User: The target is a bacterial very-short-patch-repair endonuclease: MSDHTYPHTARFAHDLRANPTLAEIRLWSVLRKRQRAGIRFRRQHAIGPFVVDFCAPRLKLVIEVDGGQHVDLHEYDQRRTAYLAAHGYRVLRFWNNQIMDDLNAVVITIENAVDKLIEEKNNHTKE
The starting antibody Fv is: VH: QVQLVQSGAEVKKPGASVKVSCKASGYTSNLRTINWMRQAPGQGLEWMGWIARIFRYATYADKFQGRVTFTLDTSISTAYMELSRLRSDDTAVYYCARADLEGDSRLMYLAIWGQGTLVTVSS VL: DVVMTQSPLSLPVTLGQPASISCRSSQSLVDSKGDTGLHWYLQKPGQSPQLLIYLVSNRASGVPDRFSGSGSGTDFTLKISRVEAEDVGVYYCMQVRKSPFTFGQGTKLEIK

A model of the two together, with the target as the first chain:
């Protein structure tokens, strides 16, 4: 379910934010750069009925930026998490203030996750 | 078994630039995140910044912002630090170090250090 | 910037005796996951720094168990249970919780 070329028609209003947050803009400035390992992130990527903040589809890696000051629906979040997990996605979540105040730690966490996922993929193909 | 081998000592005039190389070698020569430090003669260690391998994201300590640039050439497993507009108080041994992470920690530690590169800035 | 203050700055020790080095940070070094970004390095004379202890209390590979680290929040201690001649050098604590990363001033350990 890494089909990011076809947005799903069943969207929830919570996933259709009008403008990106400052934290999302800041994180995207890091993620958008071309990578030699063939890693490409996409913004506002559709996975089934849900839209995620950032995704590297080839690695099934999702990155979510949570505002913390918005009241999210528990049912919606549970369905979203369950759907992503059922379809093999690894999800990293960061608060807005982590990105604004501690971007270095966020970047290192994402780099480590990417390295592990690449290593896991290479090991499976060699067996 | 990863080793970081730095370029040789340099003597520079004030106002010049210097570019120090840091090459990773060994069986799995992967640069990962490279940190740069310096140590003036008889002084303590000073962190200059780091560069992430995948995203080429660099962070510089404010003191060096605008004068230092970190780059990578991953095809030869080499990191570079270039310091411009050199002054006599930039005389120091410059170190590269490869960061490592424990488990899911977000806090890097510097397990492997290069041998150091003496840069002397004399008028 | 997070200021790291080491004490003492000069530490003469009789061979075979214990040594203790204090490191205090101006801010908590605990991150949102509960990890503490404090490391210890030794720079022996004429050498590059080498990692001794990472994340407060974990010994790096090859570091003898006479070295131990402890502490929490802003207050940290490196202990050597029995000083040997090879322990001579300058000990640095380092914080990696906030940019810019900062080192303590160093503690020069010498044999009396």
């Amino acid at each position: 379910m890494s089909d990011h070329t076809y947005p799903h028609t069943a969207r929830f209003a919570h996933d259709l934010r009008a403008n990106p947050t400052l934290a999302e803009i800041r994180l995207w400035s890091v993620l958008r750069k071309r990578q030699r390992a063939g890693i490409r992130f996409r913004r506002q990527h559709a996975i089934g009925p849900f839209v995620v903040d950032f995704c590297a589809p080839r690695l099934k890696l999702v990155i979510e930026v949570d505002g913390g000051q918005h009241v999210d629906l528990h049912e919606y979040d549970q369905r979203r998490t369950a759907y992503l997990a059922a379809h093999g996605y690894r999800v990293l979540r960061f608060w807005n203030n982590q990105i604004m105040d501690d971007l270095n730690a966020v970047v290192i966490t994402i780099e480590n996750a990417v390295d592990k996922l690449i290593e896991e993929k290479n090991n499976h193909t060699k067996e | 078994q990863v080793q970081l081998v730095q370029s040789g000592a340099e003597v520079k005039k004030p106002g010049a630039s210097v570019k120090v190389s840091c090459k990773a070698s060994g069986y799995t020569s992967n640069l990962r995140t490279i940190n740069w430090m310096r140590q003036a003669p008889g002084q303590g260690l000073e962190w200059m910044g780091w560069i992430a391998r995948i995203f080429r994201y660099a962070t510089y300590a404010d003191k060096f912002q605008g004068r230092v640039t970190f780059t990578l050439d991953t095809s030869i497993s080499t990191a570079y630090m270039e310091l411009s507009r050199l002054r006599s108080d930039d005389t120091a041994v410059y170190y590269c170090a490869r960061a490592d992470l424990e488990g899911d920690s977000r806090l890097m530690y510097l397990a492997i250090w290069g041998q150091g590169t003496l840069v002397t800035v004399s008028s | 910037d997070v200021v790291m203050t080491q004490s003492p700055l000069s530490l003469p020790v009789t061979l075979g005796q214990p040594a203790s080095i204090s490191c205090r940070s101006s801010q908590s070094l605990v991150d949102s996951k509960g990890d503490t970004g404090l490391h210890w390095y030794l720079q022996k004379p004429g050498q590059s720094p080498q990692l001794l202890i990472y994340l407060v209390s974990n010994r790096a590979s090859g570091v003898p168990d006479r070295f131990s680290g402890s502490g929490s929040g802003t207050d940290f201690t490196l202990k050597i249970s029995r000083v040997e001649a090879e322990d001579v050098g300058v000990y640095y604590c380092m914080q990696v919780r906030k940019s810019p990363f900062t080192f303590g001033q160093g503690t020069k350990l010498e044999i009396k």
Where does it sit?

Model: Mainly along the target helix from L103 to I118, and on a neighboring patch around V30, Q35 and F41. All structures here are computed, and each change in binding reflects how a prediction rates the interface, not a measurement. Numbering is sequential along each chain; antibody residues carry VH or VL, and unprefixed residues are the target's.

User: What do VH A52T and VL S99K do together?

Model: VH A52, in CDR-H2, rests against E111, while VL S99, in CDR-L3, grazes N104. The pair is predicted to stabilize the complex and becomes the reference, the design that subsequent variants build on. VH T52 keeps the E111 contact and adds a hydrogen bond to it, whereas VL K99 still only brushes N104. The new hydroxyl is a plausible cause, but this variant cannot separate the substitutions.

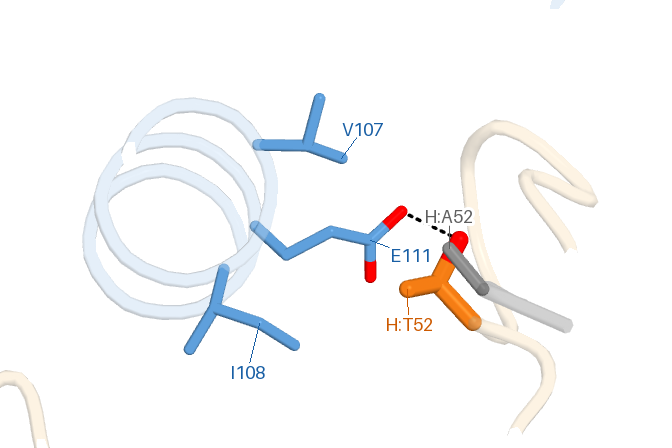
VH A52T beside V107, I108 and E111, with the old side chain gray, the new one orange and target residues blue. The close-ups each come from a single predicted structure, whose polar contacts are dashed; some don't hold up in repeat predictions, and the text doesn't count them.

User: How about VH F55Y with VH D104N?

Model: VH F55 nestles among V30, L31, F41, I110 and E111, with a backbone hydrogen bond to E111. VH D104, in CDR-H3, just reaches K116. This variant scores far below the reference. No reliable bound arrangement emerges, so its contacts are unknown. A hydroxyl may be costly to bury in that nonpolar patch, though VH D104N could contribute.

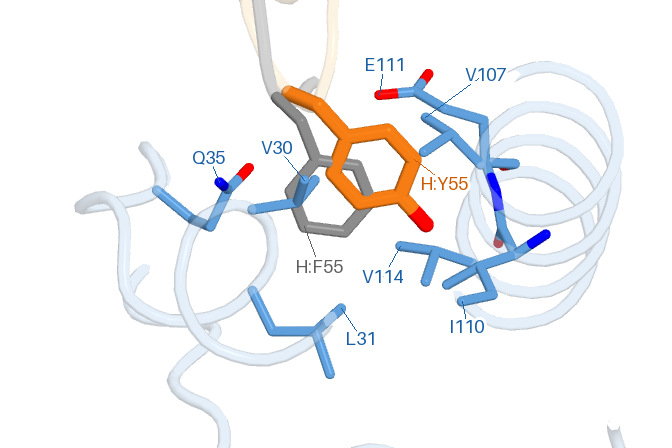
VH F55Y laid onto the reference pose, near V30, L31, I110 and E111.

User: And VH I54L with VH R106K?

Model: VH I54 touches Q35, E111, V114 and D115, with backbone hydrogen bonds to the first two. VH R106, in CDR-H3, skims Q98, I108 and T109. Together the substitutions are predicted to weaken binding. VH L54 keeps E111 and V114 but loses Q35 and D115, and VH K106 remains peripheral. Leucine's different branching may fit less well, but neither change is isolated.

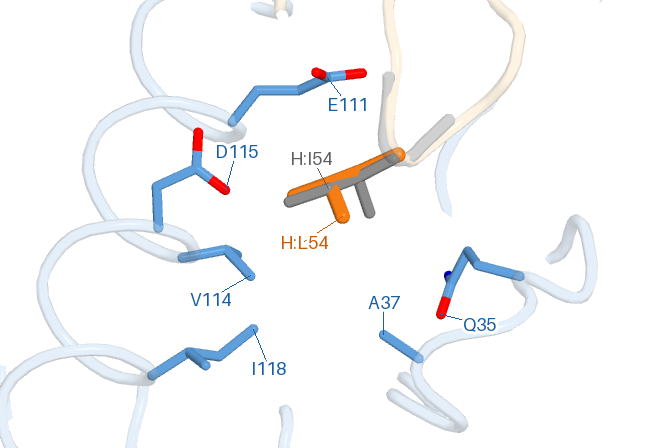
VH I54L among Q35, E111, V114 and D115.

User: What happens with VH R53G?

Model: VH R53 forms a salt bridge with D115. Without it, the variant scores about level with the reference, which stays as it is. VH G53 makes a backbone hydrogen bond to E111, while VH Y27 bonds to K126 and VH R32 pairs with E119. These gains may offset the missing bridge.

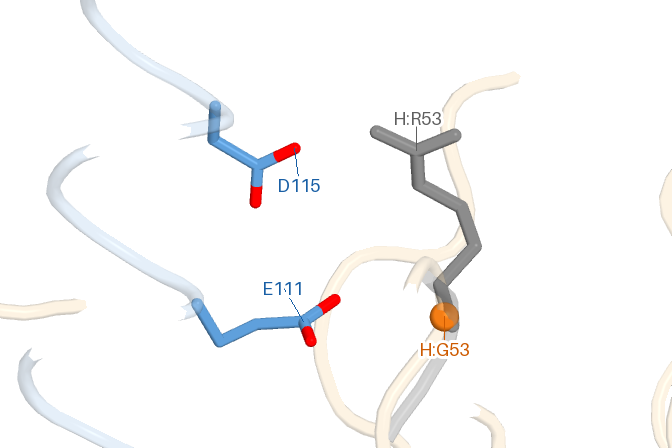
VH R53G next to E111 and D115.

User: What about combining VH T52L and VH I54F?

Model: VH T52 hydrogen-bonds to E111, and VH I54 lies between Q35 and the helix. Predicted binding is essentially unchanged, and neither substitution is kept. VH L52 touches E111 without the bond, and VH F54 meets I39 and V114. Elsewhere, VH R32 gains D115 and E119, while VH W50 and VH Y57 lose interactions with N104. Gains and losses seem to cancel.

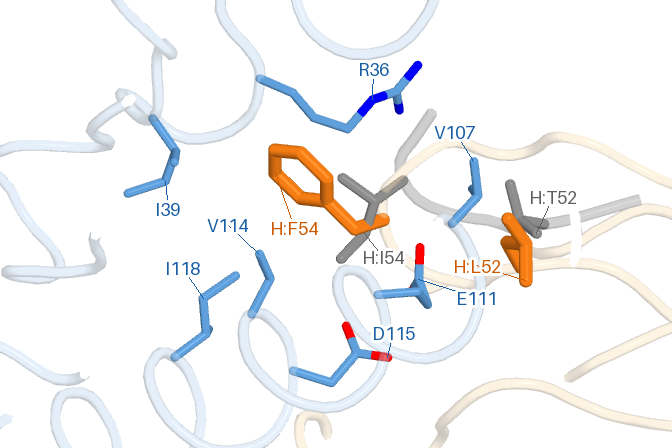
VH I54F and VH T52L with I39, V107, E111 and V114.

User: What does VL R97S do?

Model: VL R97 makes only glancing contact with D102 in the reference. Serine performs about equally in silico and is not carried forward. It has no persistent target contact, suggesting that this position contributes little here.

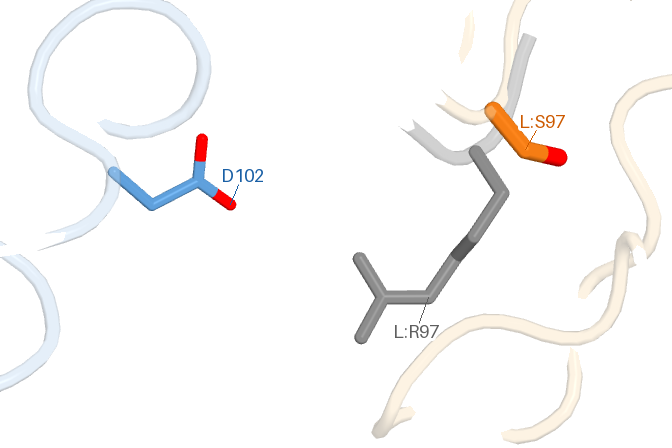
VL R97S near D102.

User: And VH L101Y?

Model: VH L101, in CDR-H3, leans on I108 and N112. Tyrosine is predicted to destabilize the complex. It touches the same residues, while VH T59 loses its packing against N104 and VH R32 gains a salt bridge to E119. The larger ring may shift the antibody, but the contacts give no clear explanation.

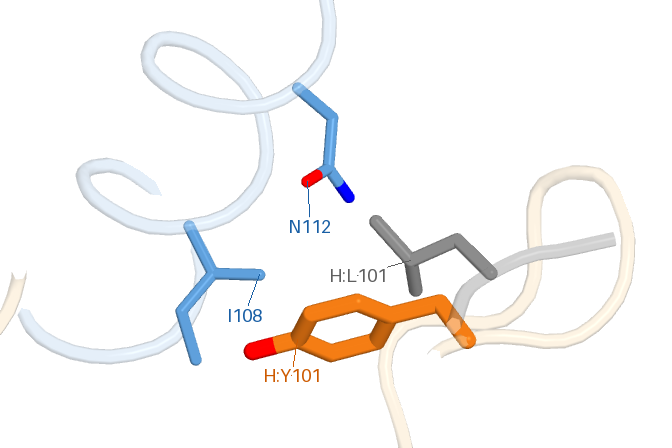
VH L101Y against I108 and N112.

User: What if VL K99S restores the starting serine?

Model: VL K99 lightly touches N104. The reversion makes no appreciable difference to predicted binding, so the reference retains lysine. Serine's contact with N104 is equally faint. Since this variant differs from the start only by VH T52, the threonine probably accounts for the earlier gain.

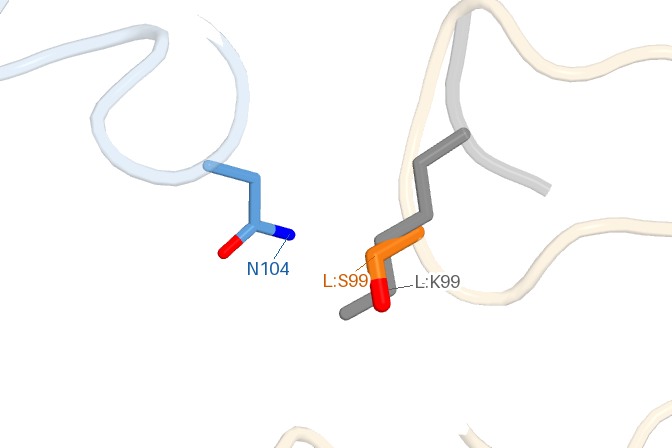
VL K99S beside N104.

User: How does VH F55S fare?

Model: The VH F55 ring sits against V30, L31, F41 and I110, as well as E111. With serine, the design underperforms badly in silico and cannot be placed on the target with confidence. A small polar side chain probably leaves that hydrophobic patch without a partner.

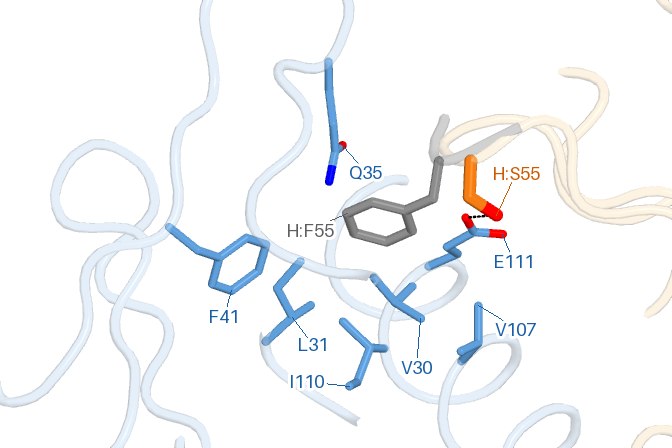
VH F55S with V30, L31, F41 and I110.

User: And VH F55L?

Model: It replaces the same ring in the same nonpolar patch. Leucine scores above the reference and is carried forward. VH L55 keeps I110, E111 and the backbone hydrogen bond, but no longer packs against V30, L31 or F41. Those contacts alone do not explain the gain. Perhaps leucine supplies the hydrophobicity serine lacks while fitting more easily than an aromatic ring.

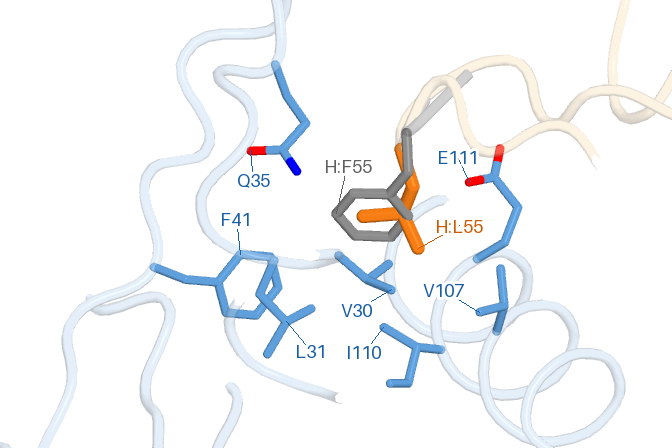
VH F55L with V30, F41, I110 and E111.

User: What about VH R106P?

Model: VH R106 still only skims Q98, I108 and T109. Proline is predicted to strengthen binding, and this variant becomes the reference. VH P106 settles against A105 and I108, and VH G103 gains a backbone hydrogen bond to N112. The compact ring likely suits this nonpolar helix face, and its restricted backbone may hold CDR-H3 in a useful shape.

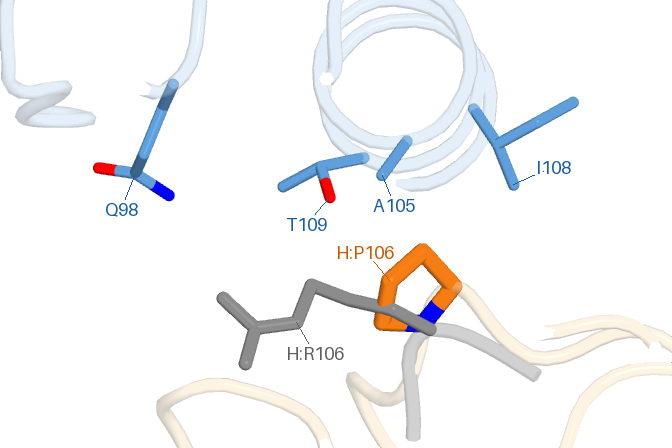
VH R106P near Q98, A105, I108 and T109.

User: What does VH I54K do?

Model: VH I54 now lies against E111, V114 and D115, with a backbone hydrogen bond to E111. Lysine is predicted to weaken binding sharply, leaving no trustworthy pose. Despite the acidic neighbors, the position probably needs to cover V114, where stripping water from a charged group would be costly.

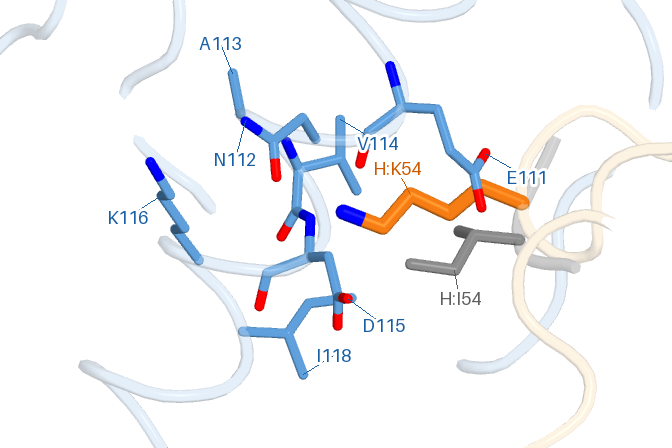
VH I54K laid onto the reference pose, near E111, V114, D115 and I118.

User: And VH P106L?

Model: VH P106 contacts A105 and I108. The leucine variant scores below the reference. Its side chain meets T109 instead, and the bond from VH G103 to N112 disappears, although VH L55 gains contact with R34. This fits the idea that proline positions the loop over A105 and I108.

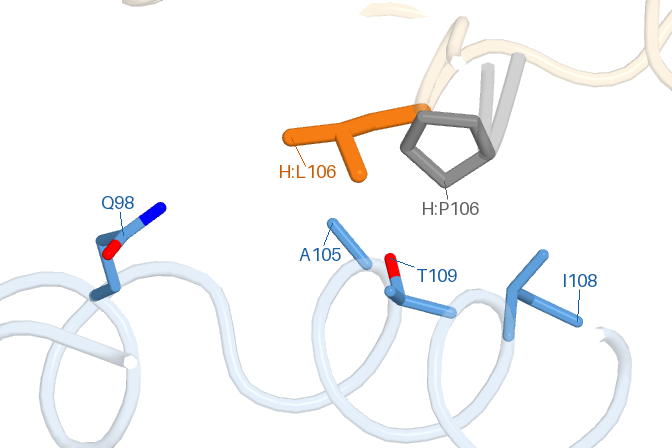
VH P106L beside A105, I108 and T109.

User: How about VH I54Y with VH P106I?

Model: VH I54 covers E111, V114 and D115, and VH P106 covers A105 and I108. The combination roughly matches the reference in silico and is not adopted. Both new residues preserve those contacts, with VH Y54 adding I118 and VH I106 adding T109. Salt bridges from VH R53 to D115 and VL R97 to D102 are lost. Extra packing may balance those losses, though one substitution could mask the other.

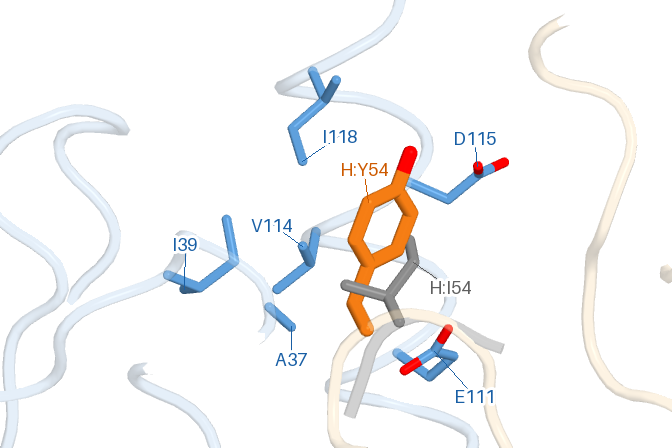
VH I54Y among E111, V114, D115 and I118.

User: Which design is best overall?

Model: The one carrying VH A52T, VH F55L, VH R106P and VL S99K, which scores far above the start and has a confidently predicted interface: VH: QVQLVQSGAEVKKPGASVKVSCKASGYTSNLRTINWMRQAPGQGLEWMGWITRILRYATYADKFQGRVTFTLDTSISTAYMELSRLRSDDTAVYYCARADLEGDSPLMYLAIWGQGTLVTVSS VL: DVVMTQSPLSLPVTLGQPASISCRSSQSLVDSKGDTGLHWYLQKPGQSPQLLIYLVSNRASGVPDRFSGSGSGTDFTLKISRVEAEDVGVYYCMQVRKKPFTFGQGTKLEIK

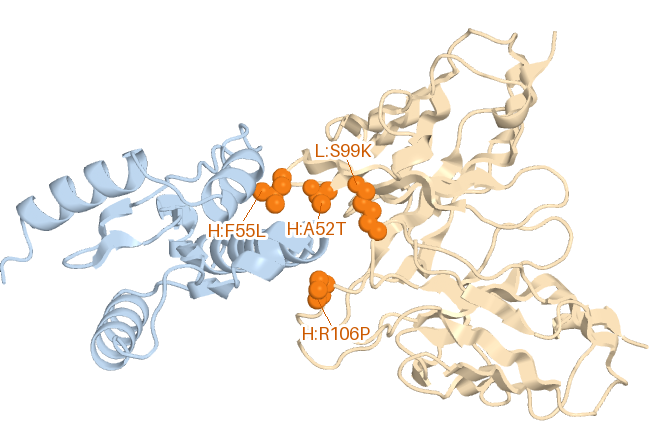
The whole complex, with the target pale blue, the antibody pale orange and side chains that differ from the start as orange spheres.

User: What does this target want from a binder?

Model: The predictions favor nonpolar coverage of its helix by CDR-H2 and CDR-H3, anchored by backbone hydrogen bonds to E111 and N112. In CDR-H2, that means leucine at VH 55 against I110 and isoleucine at VH 54 against V114, where aromatic residues also appear tolerated in paired substitutions. Threonine seems preferable to alanine at VH 52, beside E111. In CDR-H3, they favor proline at VH 106 over A105 and I108, and leucine at VH 101. VH W50, VH Y57, VH T59 and VH M108 add modelled contacts around N104, V107 and I108, but no variant tests them.

The salt bridges from VH R53 and VL R97 look dispensable. The predictions argue most strongly against lysine at VH 54 and serine, or possibly tyrosine, at VH 55, and they also disfavor tyrosine at VH 101 and leucine at VH 106.